The starting design is a 73-residue minibinder that lays its first strand along a strand of its target, a DUF3775 domain-containing protein from Legionellaceae.

Target: MLNIEPHKIRDILNQIKCFQEKEDEYPKLTCEKDSLYVLSDPWYQSVLNKINTLPPDQQATLVALLYLGHGDFKKSEWTEAFAIAHDQLTNHIGQYLLSQPKVINYIENGLKILGFTN

Starting binder: SIHDYKIKVEGKGASVEELEERARAIAERFLRENPSLPPAGVPLNTEDNFIVFHAEPLDDEGLLRVTAILSIN

Predicted starting complex, target first:
Amino acid sequence: MLNIEPHKIRDILNQIKCFQEKEDEYPKLTCEKDSLYVLSDPWYQSVLNKINTLPPDQQATLVALLYLGHGDFKKSEWTEAFAIAHDQLTNHIGQYLLSQPKVINYIENGLKILGFTN
Amino acid sequence: SIHDYKIKVEGKGASVEELEERARAIAERFLRENPSLPPAGVPLNTEDNFIVFHAEPLDDEGLLRVTAILSIN
């Protein structure tokens, strides 16, 4: 059993989706090939704060689901994935997760692998 | 309070490390050009001022993208 309810995880993923859907609207501040833009959107700030204020064990669960869904670990290796994720936590896990364009897909895949599909 | 920025760089045949260095150079140039942001000489390796990276392949032919979030507090 996960230390965070799957529906709470899905609520977080829905908030990330809202942020990602608005990302293309940000004005670029750099040259054509590379881009820099401000993450001032309220959706970003809200989901960032939600992730960064989760208890550390729940943050580690999200990161371990990411590892599992990315394919870094198999289902049988869940305890190892969690331990590694927990050991590698920083004060900026929200930024770590939100820097990954496919984070929703990976965490959803992690949930599916563990059998938490609806 | 929190000033976060997203940086995207792409390169065909570039290593992840090379693209990360390019994203960091963009961040550092941006901070130099905007001195109204946090104090001059902002270290990007502290609890409050940091950059995180994520690398992903975009095709099977060596095109990589590095996405970074620069966080300044």

Binder residues D4, K6 and K8 form backbone hydrogen bonds with target L39, Y37 and S35. The binder's first helix covers target D34 and L36, while its second and third strands meet the target between H92 and P101. All structures and binding changes here are computed, not measured.

Problem: If we introduce K6A and K8Y, should we expect the binder to improve?

Solution: No, expect a decline. Both first-strand lysines form salt bridges with target E23, which neither replacement can do. Losing that charge pairing may be the cause, though the variant has no reliable pose to inspect.

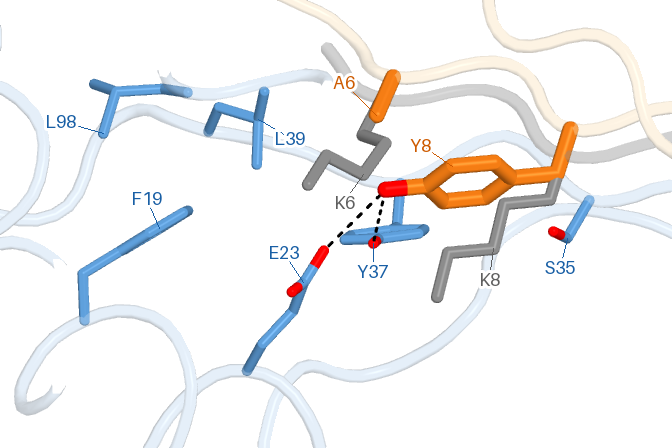
K6A and K8Y near target E23 and Y37, with old side chains gray, new ones orange and target residues blue. Only one of the repeated predictions is pictured each time, with dashes for its possible hydrogen bonds; the discussion ignores those that don't recur across predictions.

Problem: Is binding preserved in the E56M variant?

Solution: Yes, predicted binding is essentially preserved. This second-strand position trades contact with target P101 for K102, and binder Y5 picks up target L29. With no clear benefit, the starting design remains the baseline.

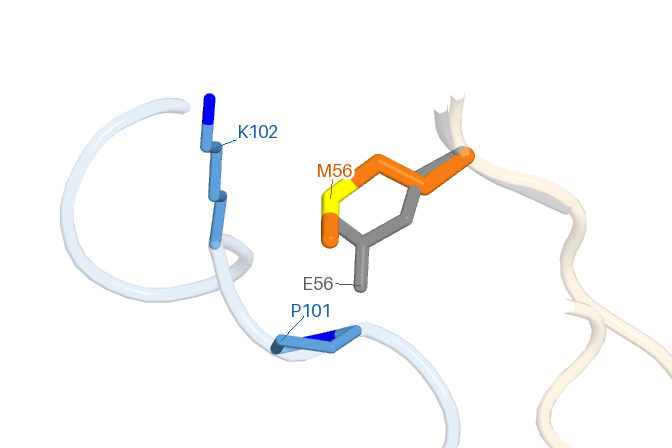
E56M beside target P101 and K102.

Problem: What happens to binding with V9P and E10L?

Solution: Predicted binding falls sharply. In the baseline's first strand, V9 rests against target D34 and E10 grazes target K33 and D34. The variant cannot be placed with confidence. Proline may distort the strand, but its effect is not separated from the leucine's.

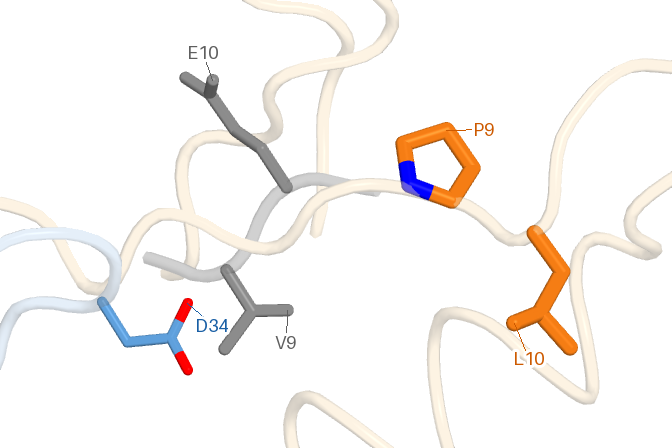
V9P and E10L near target D34, laid onto the earlier design's pose.

Problem: Are K8H and E10Q expected to increase affinity?

Solution: Yes, an increase is expected, and both mutations enter the baseline. H8 keeps the backbone bond to target S35 but gives up the salt bridge to E23, while Q10 only brushes target D34. These contacts do not explain the gain.

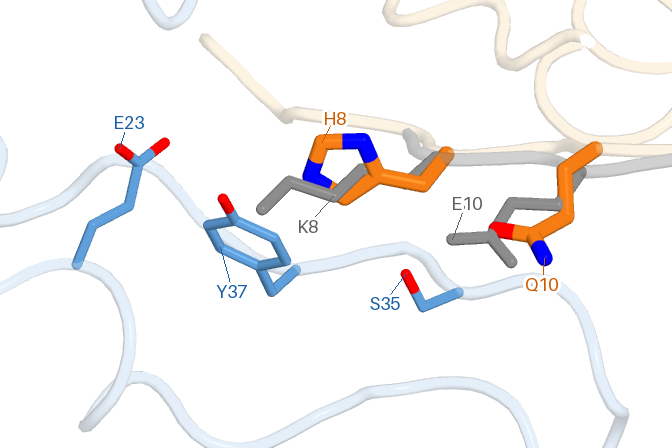
K8H and E10Q with target E23, S35 and Y37.

Problem: Should T67I be considered a downgrade from the baseline?

Solution: No, it is a predicted upgrade, and it is kept. On the third strand, threonine touches target S99, whereas isoleucine reaches P101 too. A larger nonpolar side chain probably suits that proline ring.

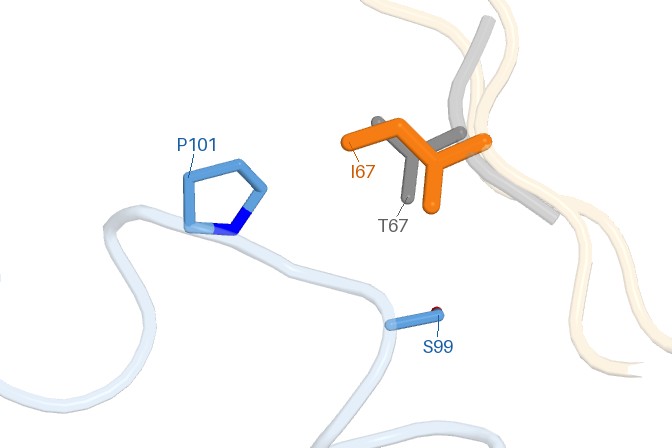
T67I beside target S99 and P101.

Problem: Should we expect D4Q to improve the binder?

Solution: No, expect a steep decline. D4 hydrogen-bonds to target Y44 and Q95. Glutamine keeps the Y44 bond and the backbone pairing, but loses the Q95 bond and the packing against target L39. The site seems to prefer aspartate's short, charged side chain.

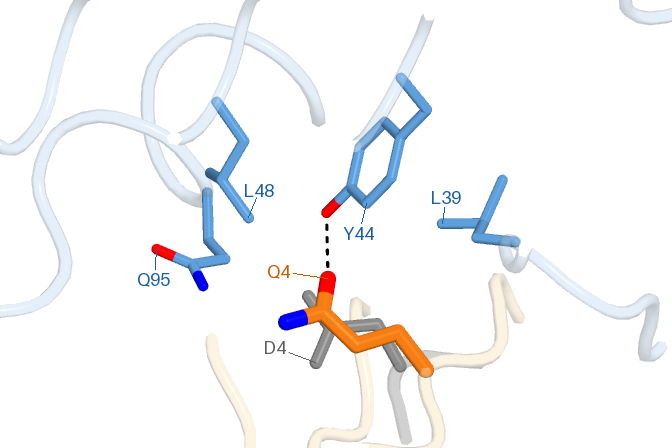
D4Q among target L39, Y44 and Q95.

Problem: Does binding hold up with H8L and V52A?

Solution: No, it is predicted to weaken. L8 keeps its backbone bond and adds contact with target Y37. On the second strand, A52 still touches target Q95 but loses H92. Alanine may leave a gap, although either mutation could be responsible.

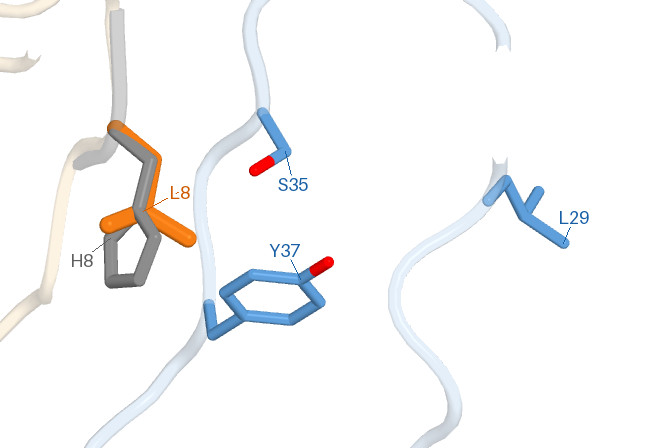
H8L near target S35 and Y37.

Problem: What do Y5V and V52L do to binding?

Solution: Modelled binding increases, and both carry forward. V5 keeps target L36 but lets go of V38, while L52 exchanges target H92 for Y96 and retains Q95. Leucine may fit this helix surface better, though the credit belongs to the pair. The gain comes despite binder I67 losing target S99 and binder I69 losing target L39.

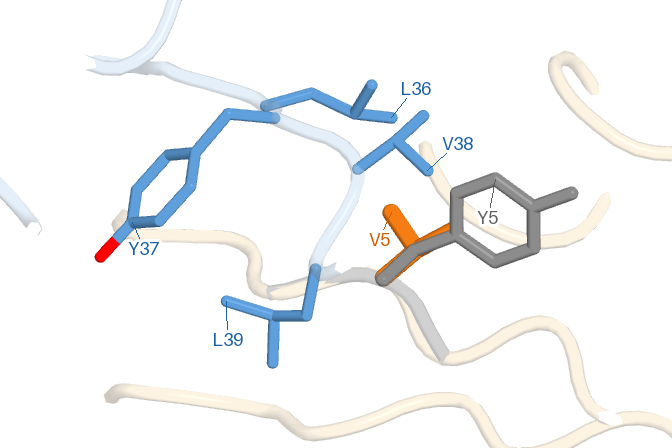
Y5V beside target L36 and V38.

Problem: Are D4T and I69F expected to raise affinity?

Solution: No, a large decrease is expected, and no dependable pose emerges. Threonine removes the carboxylate that bonds to target Y44 and Q95. Phenylalanine adds bulk where the third strand meets target Q95 and S99. Either could upset the fit.

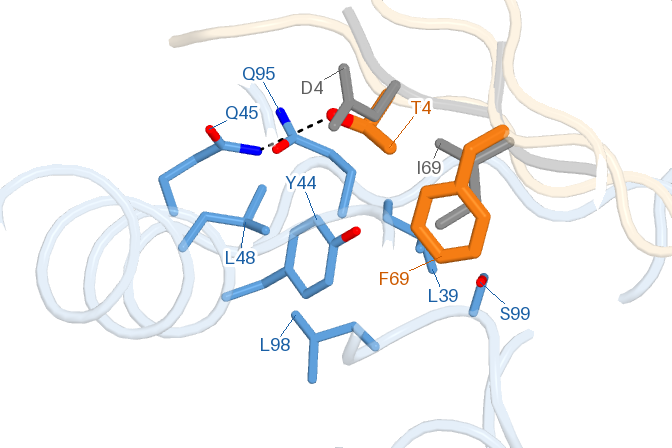
D4T and I69F with target Y44, Q95 and S99.

Problem: Is the variant with F30Y and P38F a step down?

Solution: No, it is a predicted step up and becomes the baseline. On the helix, Y30 keeps target L36 but loses V38, and binder loop position 38 has no steady target contact before or after. Elsewhere, binder S71 gains a hydrogen bond to target Q95 as binder F50 loses touch with it, so the benefit may be indirect.

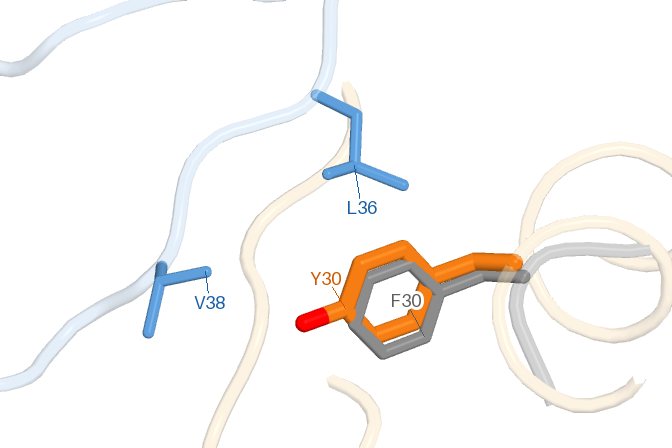
F30Y beside target L36 and V38.

Problem: If we make K6R and F50M, should the binder improve?

Solution: No, expect it to worsen. R6 keeps the lysine's contacts, adding packing against target E23 and a hydrogen bond to Y37. M50 touches target H92, as phenylalanine does. The contacts offer no clear explanation, and a richer set is evidently no guarantee of improvement.

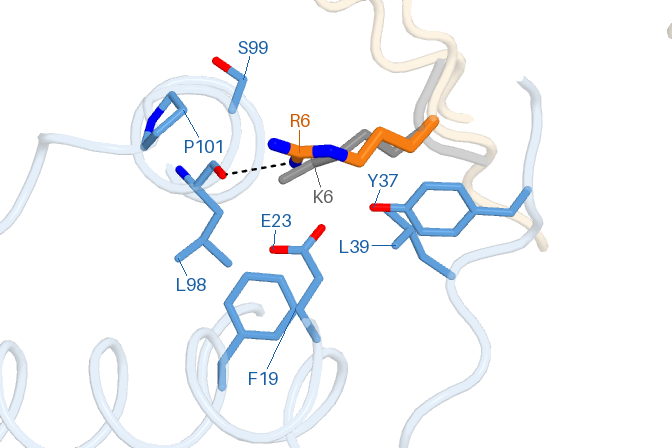
K6R among target E23, Y37 and L98.

Problem: Is binding preserved with K6M and H8K?

Solution: Yes, computed binding is about the same, and the baseline stays. M6 loses the salt bridge to target E23 and the hydrogen bond to target L98's backbone. K8, however, pairs with E23 and bonds to target Y37. Moving the positive charge two places along the strand plausibly compensates.

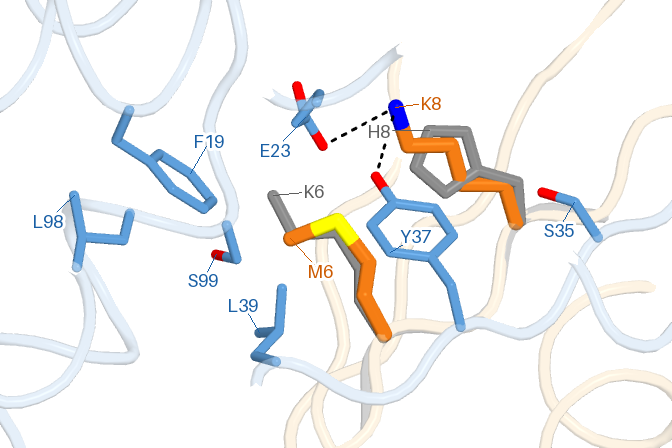
K6M and H8K with target E23, Y37 and L98.

Problem: How does binding respond to F50Y and H54S?

Solution: It decreases in the prediction. Y50 still meets target H92. Further along the second strand, H54 lies against target S99 and Q100, and serine replaces that packing with a hydrogen bond to the S99 backbone. The bond may not repay the lost ring, though the tyrosine could also contribute.

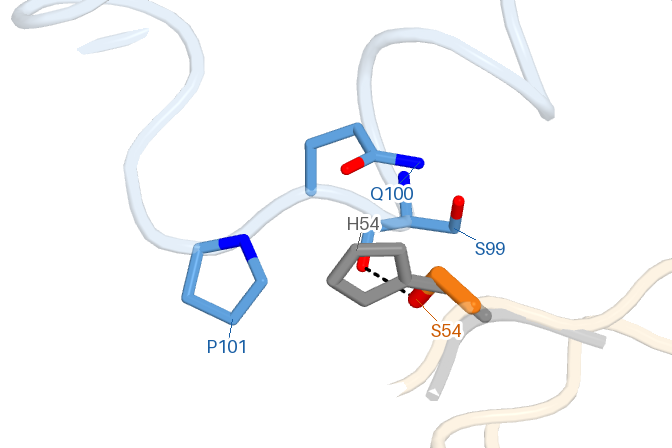
H54S beside target S99, Q100 and P101.

Problem: Should D4N and E56Q increase affinity?

Solution: No, a large drop is expected. Q56 stays against target P101, but N4 loses the hydrogen bonds to target Y44 and Q95. Binder K6 and S71 also lose their bonds to target L98 and Q95. Asparagine is nearly aspartate's shape, which suggests that the carboxylate itself matters.

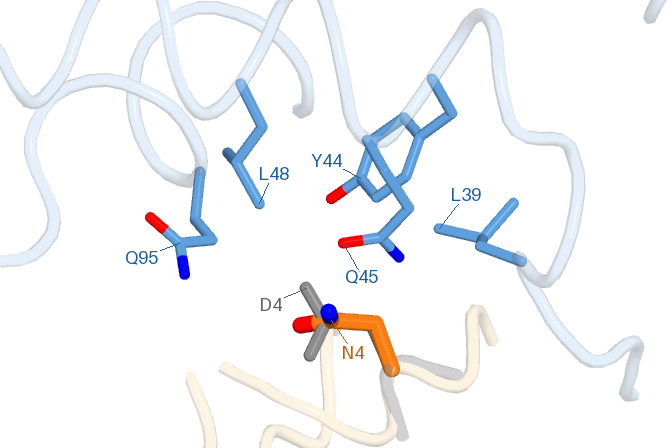
D4N among target L39, Y44 and Q95.

Problem: Do K6D and R22K amount to a downgrade?

Solution: Yes, a severe one is predicted, with no trustworthy pose. D6 puts a negative charge where lysine pairs with target E23, so repulsion is a plausible cause. The helix mutation keeps its positive charge but may disturb the salt bridge between R22 and target D34.

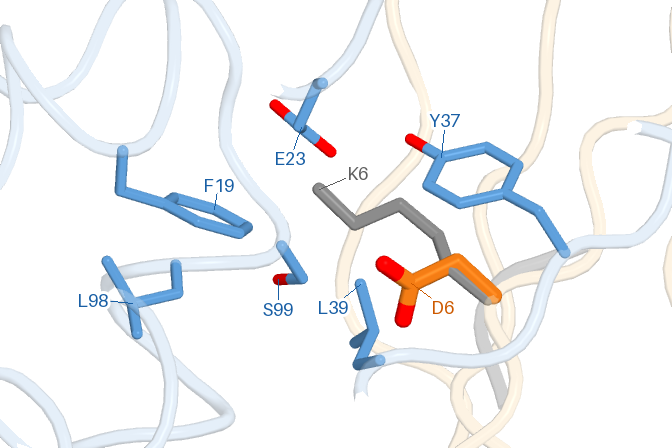
K6D near target E23 and Y37, laid onto the earlier design's pose.

Problem: Would we expect I26F and N73L to make a better binder?

Solution: No, expect a much poorer one. On the helix, F26 adds target C31 and S35 to its contacts with D34 and L36, while the binder's last residue loses a faint touch on target H92. Binder D4 also stops packing against target L39, hinting that the bulky ring shifts how the binder sits.

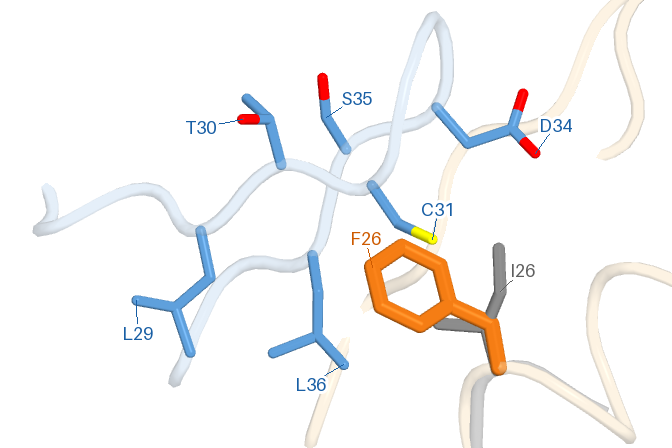
I26F among target C31, D34, S35 and L36.

Problem: Does the I67L variant retain its binding?

Solution: No, predicted binding is reduced. Leucine still touches target P101, but binder H54 and E56 lose target S99 and P101, and binder K6 loses its bond to target L98. Isoleucine's shape may support the surrounding contacts better.

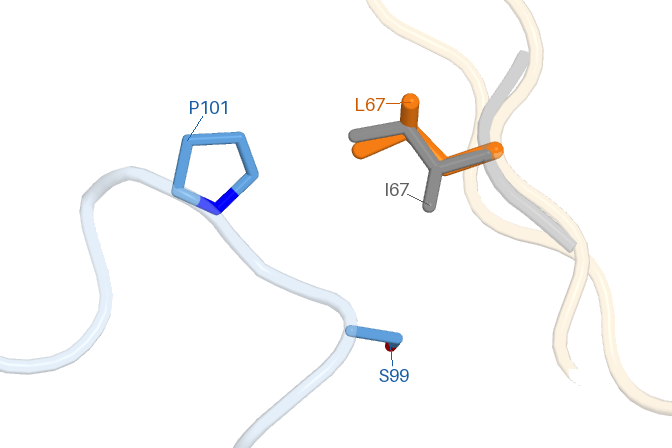
I67L beside target S99 and P101.

Problem: What becomes of binding with D4S and H8S?

Solution: Modelled binding drops steeply. Both serines keep their backbone pairing, but S4 bonds to neither target Y44 nor Q95, and binder I69 and S71 lose Q95 too. As in earlier rounds, strand pairing alone seems unable to make up for the aspartate.

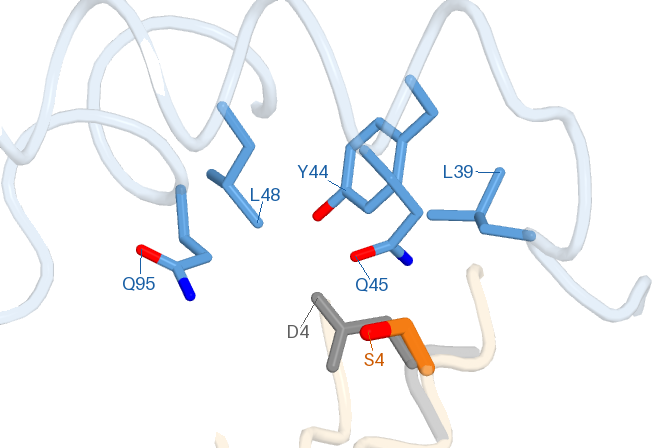
D4S among target L39, Y44 and Q95.

The best design carries Y5V, K8H, E10Q, F30Y, P38F, V52L and T67I. It is predicted to bind far better than the start, with a confidently modelled interface.

Final binder: SIHDVKIHVQGKGASVEELEERARAIAERYLRENPSLFPAGVPLNTEDNFILFHAEPLDDEGLLRVIAILSIN

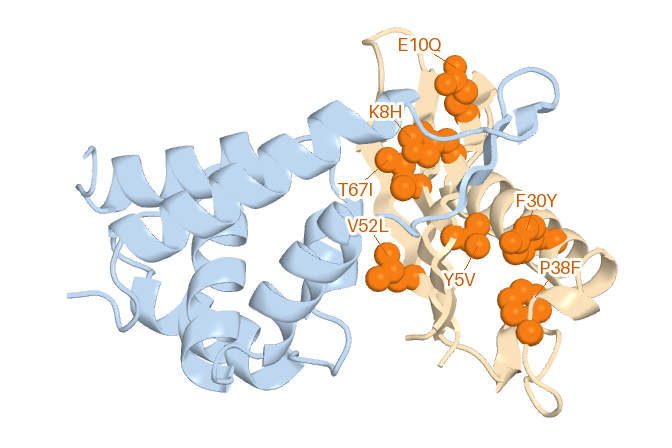
The final complex, with the target pale blue, the binder pale orange and side chains that differ from the start as orange spheres.

The predictions favor a binder that pairs its first strand with target S35, Y37 and L39 and holds an aspartate at position 4 for target Y44 and Q95. Every variant lacking that aspartate fares far worse, though only D4Q tests it alone. They also favor a lysine within reach of target E23, supplied from binder position 6 or, in one comparable variant, position 8.

Around that strand, the favored packing comes from medium-sized nonpolar side chains: L52 against target Q95 and Y96, I67 against target P101, and V5 and I26 against target L36. The best design also keeps H54 against target S99 and Q100, and R22 paired with target D34.

Leucine is a poorer choice at binder position 67. The other cautions come from paired mutations and are less certain: avoid an acid at binder position 6, proline in the pairing strand, phenylalanine at 26 or 69, and small residues at 52 or 54.